User: My target is a redoxin family protein from Gammaproteobacteria, possibly a single domain of it, and I have a 71-residue minibinder to start from.

Target sequence: MHRHTTTLANGCAALILLLSATVGADAASPALGRPAPAFTHRDAADWLNSKPLTLAGLRGSVVLVDFWAFECWNCYRSFAWLDTIEQRYGEQGLTVIGVHTPELASEYRRDLLQGKIAEYRLRNPVMIDNDHSYWQALGNQYWPAFYLIDRHGIVRGAFVGETHEHDANARQMQAAIEQLLAEQ

Starting binder: MVEFKKITEEEFEEVVEELKAAGVSPDGSKYEPGPEPSPQAKIKERLVDKYGSEELFRIMAGYKERVEAEE

Folding the sequences together gives this model.
Amino acid sequence: MHRHTTTLANGCAALILLLSATVGADAASPALGRPAPAFTHRDAADWLNSKPLTLAGLRGSVVLVDFWAFECWNCYRSFAWLDTIEQRYGEQGLTVIGVHTPELASEYRRDLLQGKIAEYRLRNPVMIDNDHSYWQALGNQYWPAFYLIDRHGIVRGAFVGETHEHDANARQMQAAIEQLLAEQ
Amino acid sequence: MVEFKKITEEEFEEVVEELKAAGVSPDGSKYEPGPEPSPQAKIKERLVDKYGSEELFRIMAGYKERVEAEE
């Protein structure tokens, strides 16, 4: 009686493809190449200019996260540029999300924040991050700072500092936005 | 509504030196976690309490100009 026992060794080595091409200026950011953390505030009271949003609900869009505070002069000076990129790329699938993370005691007050949003004519959605939880989840260290999240929810760029039309930071971010919008 | 005064030139020069001593970047703020507000946050809070937001922004614009002129 011949019994043939064939043992197939399934040595499937999982091929881990690191698809995380960084397109940003801050290659030191720990968030680069990883899934963006979910927004840490879900209550309507923590959102201004929109209902609560989720990154899952924003899949298919390129998302720019803008960390700011309303007494941050360098953040204020960047608003003109942010408005320009919202106008240029908004219909192509760019969504700007402001994350208001307080630096000063006064910046914890929702009523003052609402007044400043109106004064600055900011129309983008704003998540109120009074516990710093989203700031910490992205590993952010600066005001202002900008994070680009691709159509699949992966952090592809991190940028720091006051940004103006046609400066080096703006050119780098806009080139990255255009690249991400061209991707599927 | 609180009335805010404008900063004098003498007061502005003192603030510039205070901002430099604290290592405040003219191009952005860094958050340093800890039990105390950062030196930068303490200065800005004092300035906004005394002069208001509009004047704080003028002070920071003047600070940036001063730092860049000294380079």

What does the site look like?

Model: The target offers an aromatic patch around Trp135, Tyr142 and Trp143, a stretch from Glu71 to Tyr76 that includes Trp73, and a segment from Glu103 to Ser106. The binder meets these with a long loop and its second and third helices. Every structure and outcome here is a prediction, with no measured affinity behind it.

User: Evaluate K30D with K44V against the starting binder, our first working design. The binder's Lys30 rests on the target's Tyr142, and its Lys44 forms a salt bridge with Glu103 and lies against Leu104.

Model: This variant probably underperforms, and it has no reliable placement on the target. Valine cannot form the salt bridge, and aspartate offers an aromatic ring little nonpolar surface, so either change could be responsible.

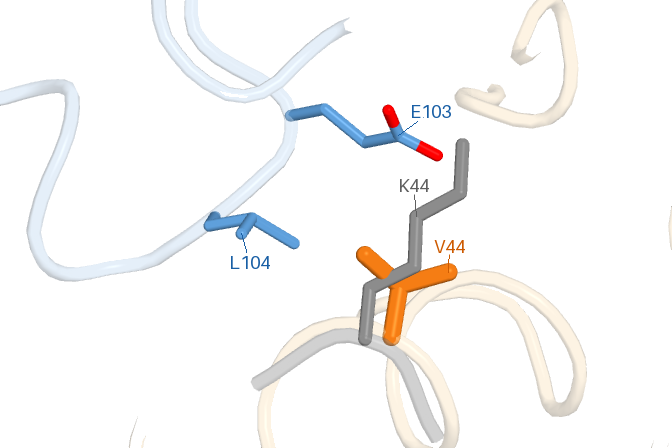
K44V near the target's Glu103 and Leu104, with the variant laid onto the earlier pose, the old side chain in gray, the new one in orange and target residues in blue. Each close-up shows one of several predicted models, with close polar atoms joined by dashes; a bond that most other predictions lack is treated as absent in the text.

User: Assume D27P is introduced in the loop, where Asp27 only grazes the target's Asn74 and Glu162. Is binding predicted to drop?

Model: Yes, it is predicted to drop sharply, leaving the binding mode uncertain. Such faint contacts don't explain that. Proline may distort the neighboring backbone, where the binder's Pro26 and Gly28 hydrogen-bond to Asn74.

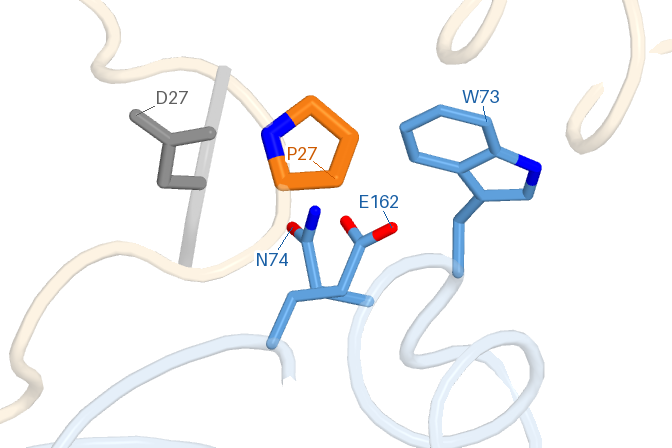
D27P, laid onto the earlier pose, with the target's Trp73, Asn74 and Glu162.

User: Does P26F with K30S sacrifice binding strength? Pro26 has that backbone bond to Asn74, and Lys30 sits on Tyr142.

Model: Yes, predicted strength falls. Both new residues keep those contacts, but the loop's other contacts shift. The binder's Gly28 loses Asn74, Ser29 stops leaning on Trp143, and Tyr31 trades His132 for Glu103, while Pro33 gains His132 and Trp135. The exchange seems unfavorable, though I can't assign it to one change.

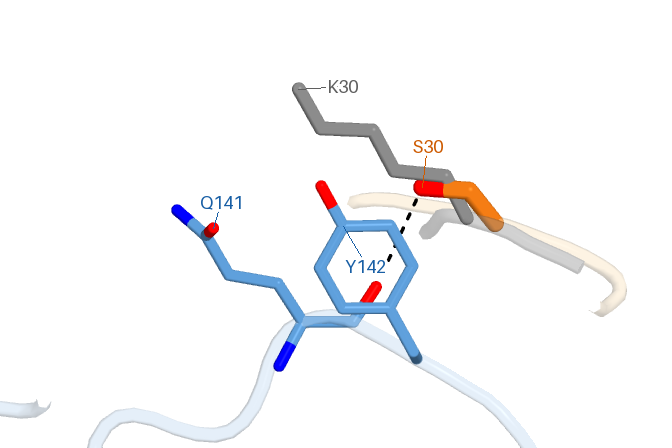
K30S with the target's Gln141 and Tyr142.

User: I need a binder at least as good as the working design. Does K44R, replacing the lysine that contacts Glu103 and Leu104, clear that bar?

Model: Yes, it is predicted to roughly match it. Arginine keeps both contacts and adds a hydrogen bond to the backbone of the target's Glu71, while the binder's Ser29 stops leaning on Trp143. Either long, positive side chain seems to serve. With no clear gain, Lys44 stays.

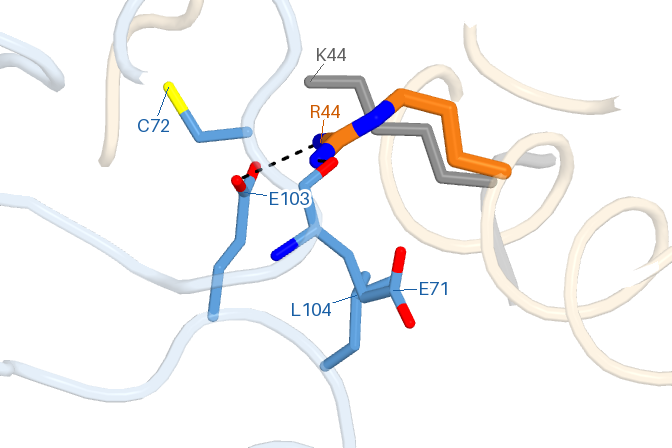
K44R with the target's Glu71, Cys72, Glu103 and Leu104.

User: Will K30R with A61L let the binder engage more strongly? Lys30 touches the target's Tyr142, and Ala61, in the third helix, touches Trp73.

Model: No, less strongly, by the prediction. Arg30 stays against Tyr142 and adds hydrogen bonds to it and Gln141, while Leu61 still meets Trp73. The contacts don't explain the decline, and extra hydrogen bonds evidently guarantee nothing.

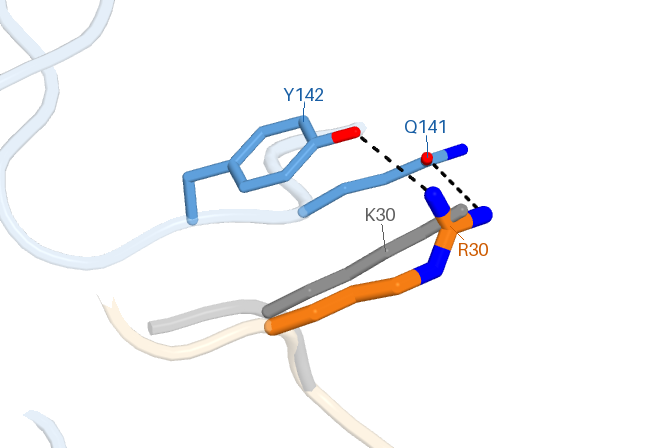
K30R with the target's Gln141 and Tyr142.

User: How does K30P with P35Q compare? It replaces the lysine on Tyr142 and a loop proline with no lasting target contact.

Model: It probably outperforms the working design, and takes its place. Pro30 rests on Tyr142, and Gln35 makes no consistent contact. The binder's Pro33 settles against His132, Trp135 and Gln136, while Gly28 loses Asn74 and Ser29 lets go of Trp143. Relocating a proline may favor a better-fitting loop shape, but neither change can be credited alone.

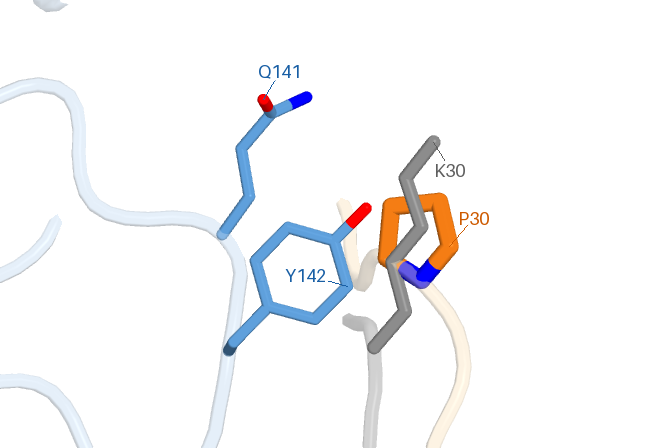
K30P with the target's Gln141 and Tyr142.

User: Suppose A61V is added, enlarging the alanine that touches the target's Trp73. Is binding predicted to drop?

Model: No, it is predicted to stay level. Valine also lies against Trp73, and the binder's Lys44 gains a hydrogen bond to the Glu71 backbone. A little more bulk seems tolerated without benefit, so Ala61 remains.

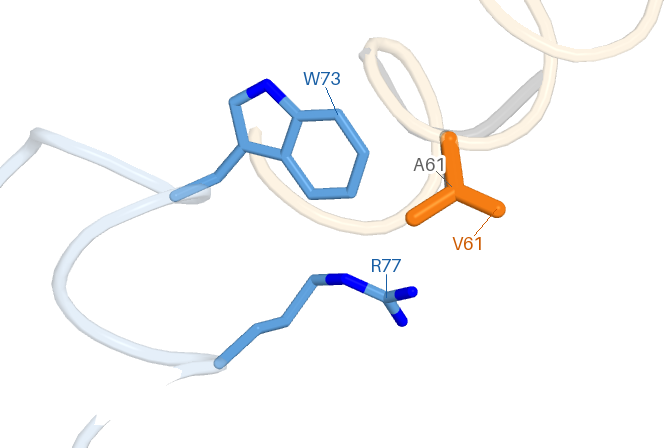
A61V with the target's Trp73 and Arg77.

User: Does E45R cost binding strength? In the working design, Glu45 of the second helix lies against the target's Leu104 and Ala105, and hydrogen-bonds to the Ala105 and Ser106 backbone and the Ser106 side chain.

Model: Yes, the predicted loss is large, and the variant finds no dependable position. A carboxylate can accept hydrogen bonds from backbone amides and a serine hydroxyl. Arginine is a donor, so it probably cannot fill that role.

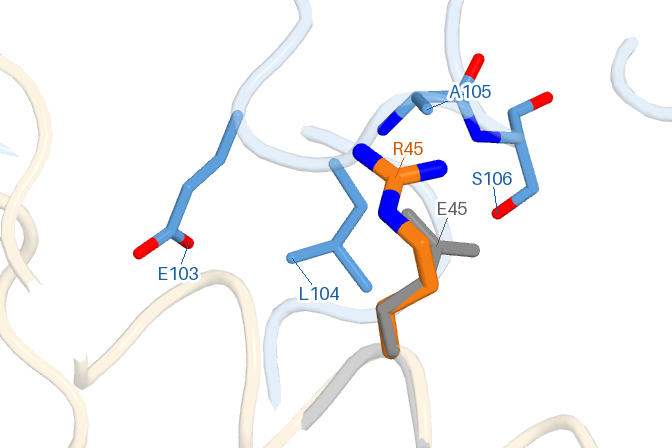
E45R, laid onto the earlier pose, with the target's Glu103, Leu104, Ala105 and Ser106.

User: Is A41E with K64N at least as good as the working design? Ala41 brushes the target's Glu103 and Leu104, and Lys64 now just skims Glu162.

Model: No, it is predicted to fall far short. Glu41 still only brushes the same residues, Asn64 lightly touches Trp73 and Asn74, and the binder's Glu45 loses its Ser106 hydrogen bond. Placing an acid beside Glu103 may cause repulsion, though losing the lysine could also matter.

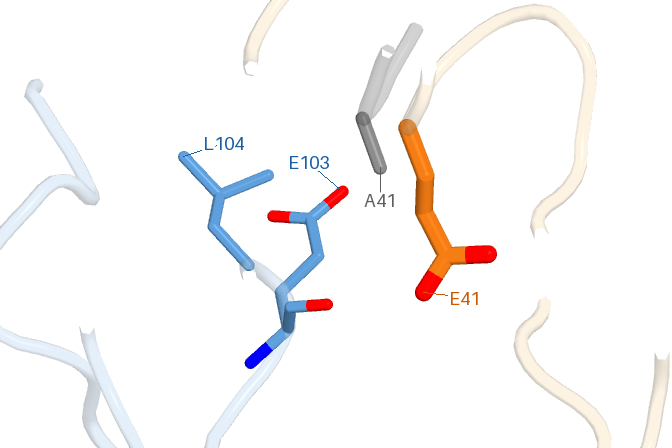
A41E with the target's Glu103 and Leu104.

User: Will A41F alone, at that same lightly touching alanine, strengthen engagement?

Model: No, modelled binding is far weaker, with no trustworthy arrangement of the complex. Both larger replacements appear in poor variants, which suggests little room between this helix and the target's Glu103 and Leu104.

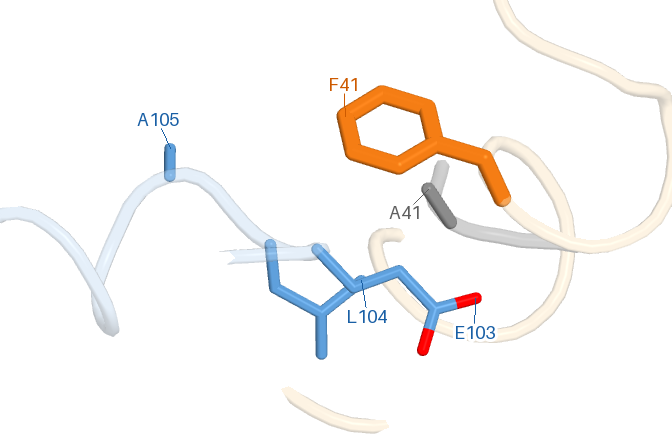
A41F with the target's Glu103, Leu104 and Ala105.

User: Evaluate P33Y. The binder's Pro33 nestles against the target's His132, Trp135 and Gln136.

Model: It probably underperforms by a wide margin. Tyrosine keeps only Gln136, and the return of Gly28's backbone bond to Asn74 does not compensate. Proline's compact ring likely fits this surface and steadies the loop in a way tyrosine cannot.

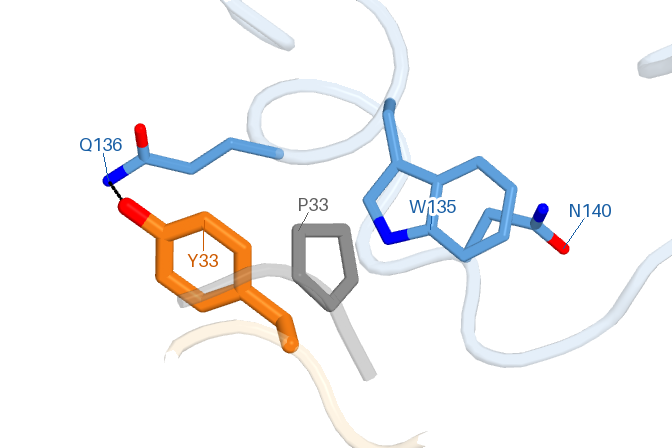
P33Y with the target's Trp135, Gln136 and Asn140, the old binder laid onto the new pose.

User: Assume Q40R is made in the second helix, where Gln40 scarcely reaches the target's Glu103. Is binding predicted to drop?

Model: No, it is predicted to rise, and this becomes the working design. Arg40 forms a salt bridge with Glu103, and the binder's Lys44 gains a hydrogen bond to the Glu71 backbone. That bond also appears with A61V without benefit, so the new charge pair is the likelier reason.

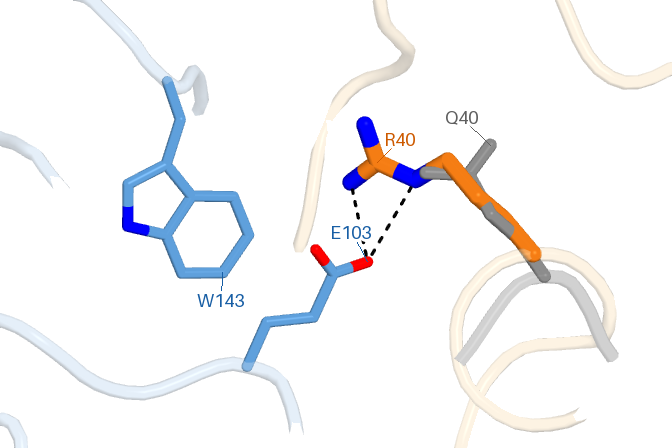
Q40R with the target's Glu103 and Trp143.

User: Does K44T with M60V give up strength? Lys44 now engages the target's Glu71, Glu103 and Leu104, and Met60 lies on Trp73.

Model: Yes, a great deal of predicted strength. Thr44 loses the salt bridge and the hydrogen bond and hardly reaches Leu104. Val60 still meets Trp73, and the binder's Phe57 trades Cys72 for Tyr120. Losing the long, positive side chain is the likelier cause, as with K44V, but neither appears on its own.

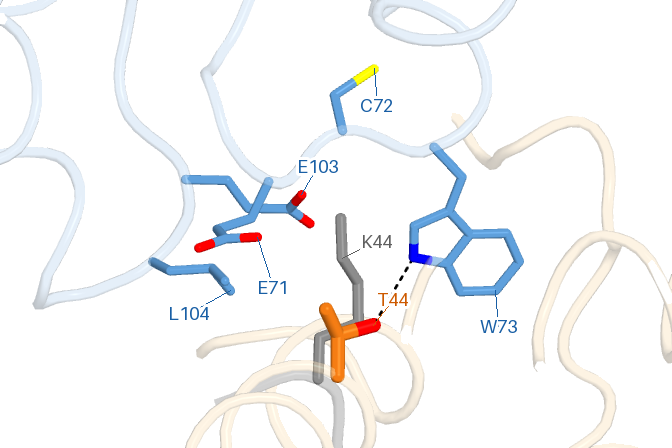
K44T with the target's Glu71, Cys72, Trp73, Glu103 and Leu104.

User: Does K44R with V48I keep up with the working design? Lys44 has the contacts just described, and Val48 rests against the target's Glu71.

Model: No, it is predicted to fall short. Both new residues preserve the old contacts, and the binder's Pro26 gains a backbone bond to Trp73. However, Ala41 slips from Glu103, which it touches in the working design, and Glu45 loses its Ala105 packing and Ser106 hydrogen bond. Isoleucine may nudge the helix away, although K44R's neutral result comes from a design without Arg40, so it is not cleared.

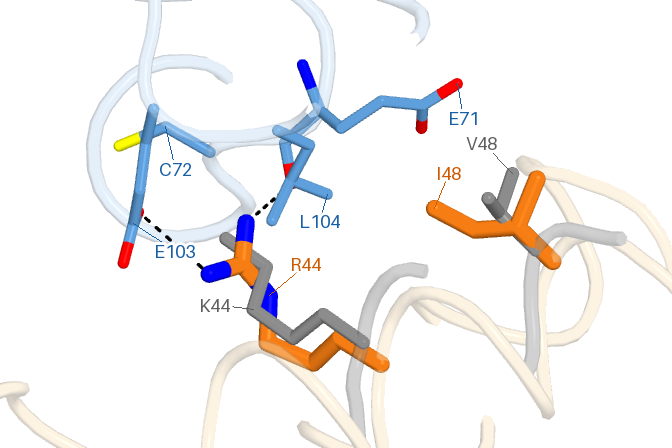
K44R and V48I with the target's Glu71, Cys72, Glu103 and Leu104.

User: Will E45N tighten binding? Glu45 currently lies against Leu104 and Ala105 and hydrogen-bonds to the Ala105 backbone and Ser106.

Model: No, binding is expected to weaken. Asparagine keeps Leu104 and the backbone bond, but loses Ser106 and the packing against Ala105. The binder's Ala41 also leaves Glu103, and Lys44 loses its Glu71 bond. A shorter, neutral side chain seems to do only part of glutamate's job.

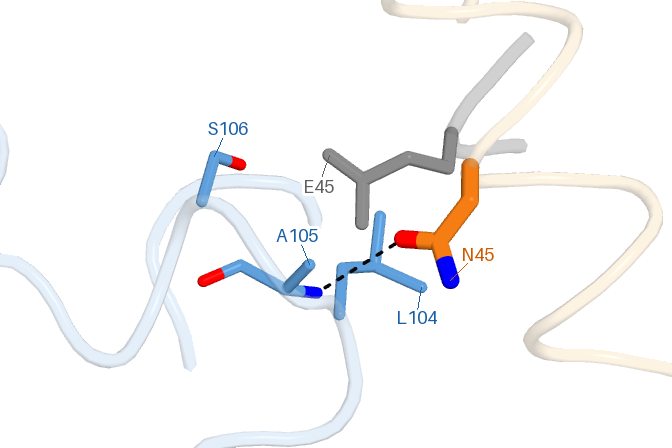
E45N with the target's Leu104, Ala105 and Ser106.

User: How does S53L compare? Ser53, in the third helix, hydrogen-bonds to the target's Glu71 and Lys116.

Model: It probably does far worse. Leucine touches both residues but cannot hydrogen-bond through its side chain, and the binder's Glu45 loses its Ala105 packing and Ser106 bond. A bulky nonpolar group likely suits these charged neighbors much less than a small hydroxyl does.

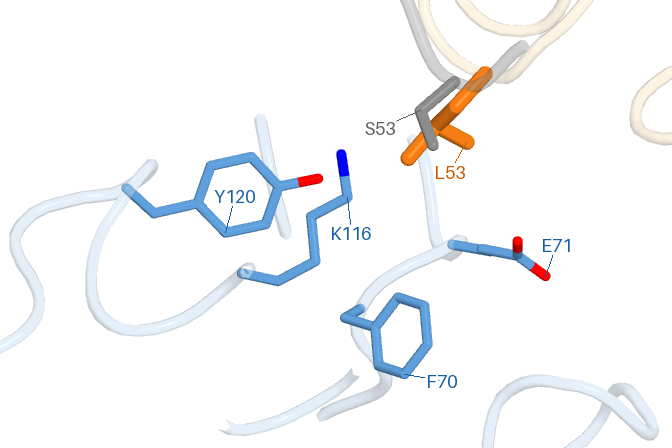
S53L with the target's Phe70, Glu71, Lys116 and Tyr120.

User: Suppose Y31W and E45P go in together. Tyr31 lies against the target's Trp135 and Trp143 and pairs backbone to backbone with Gln141, while Glu45 holds the Leu104 to Ser106 segment. Is binding predicted to drop?

Model: Yes, it is predicted to drop steeply, and no convincing complex emerges. Proline removes the carboxylate and may kink the helix, while tryptophan may crowd the aromatic patch. Their effects cannot be separated.

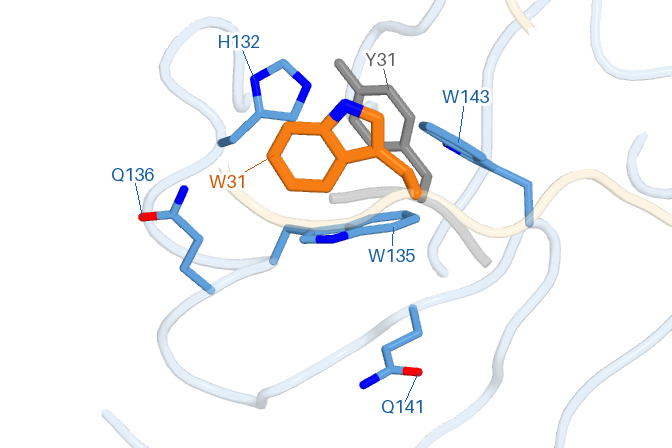
Y31W with the target's His132, Trp135, Gln136, Gln141 and Trp143.

User: Does K44R with E45D sacrifice strength? Lys44 contacts Glu71, Glu103 and Leu104, and Glu45 contacts Leu104, Ala105 and Ser106.

Model: Yes, the predicted sacrifice is large. Arg44 keeps lysine's contacts, and Asp45 keeps Leu104 and Ala105 but misses the Ser106 hydrogen bond. Aspartate has the same charge with less reach, so length probably matters, though the arginine may contribute.

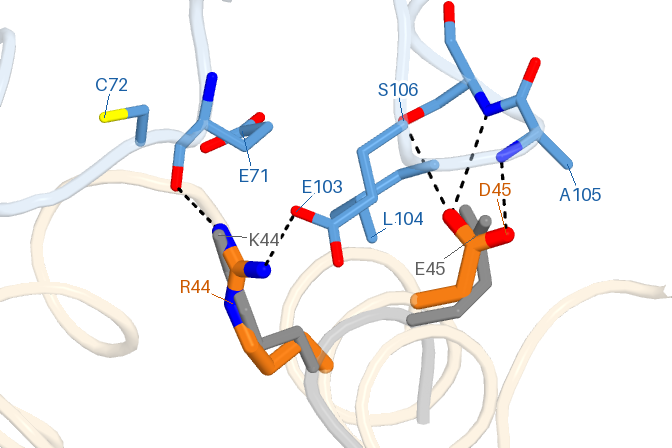
E45D and K44R with the target's Glu71, Cys72, Glu103, Leu104, Ala105 and Ser106.

User: Which design comes out best overall?

Model: The working design carrying K30P, P35Q and Q40R. It is predicted to bind far better than the start, and its interface is modelled with confidence.

Final binder: MVEFKKITEEEFEEVVEELKAAGVSPDGSPYEPGQEPSPRAKIKERLVDKYGSEELFRIMAGYKERVEAEE

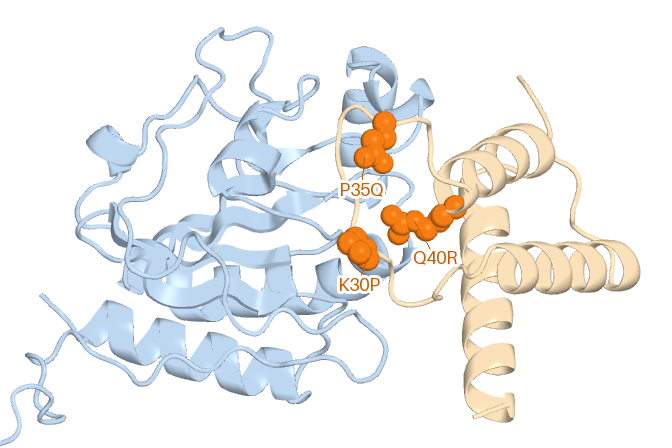
The whole final complex, with the target in pale blue, the binder in pale orange and the side chains that differ from the start as orange spheres.

User: So what does this target want from a binder?

Model: On the binder's second helix, the predictions favor long, positive side chains at 40 and 44, both pairing with the target's Glu103. They favor a small alanine at 41, valine at 48, and glutamate at 45 to reach Ala105 and Ser106.

In the loop, they favor Pro30 against the target's Gln141 and Tyr142, a gain seen only together with Gln35. Tyr31 sits against Trp135 and Trp143, compact Pro33 against His132, Trp135 and Gln136, and the Pro26 backbone bonds to Asn74.

On the third helix, they favor a small hydrogen-bonding serine at 53 for the target's Glu71 and Lys116. Nonpolar Phe57, Met60 and Ala61 gather around Trp73, with valine tolerated at 61.

They disfavor proline at 27, bulk at 33, 41 or 53, and shortening or reversing the charge of Glu45. Short, uncharged residues at 44 also look unfavorable, although that evidence comes only from paired changes.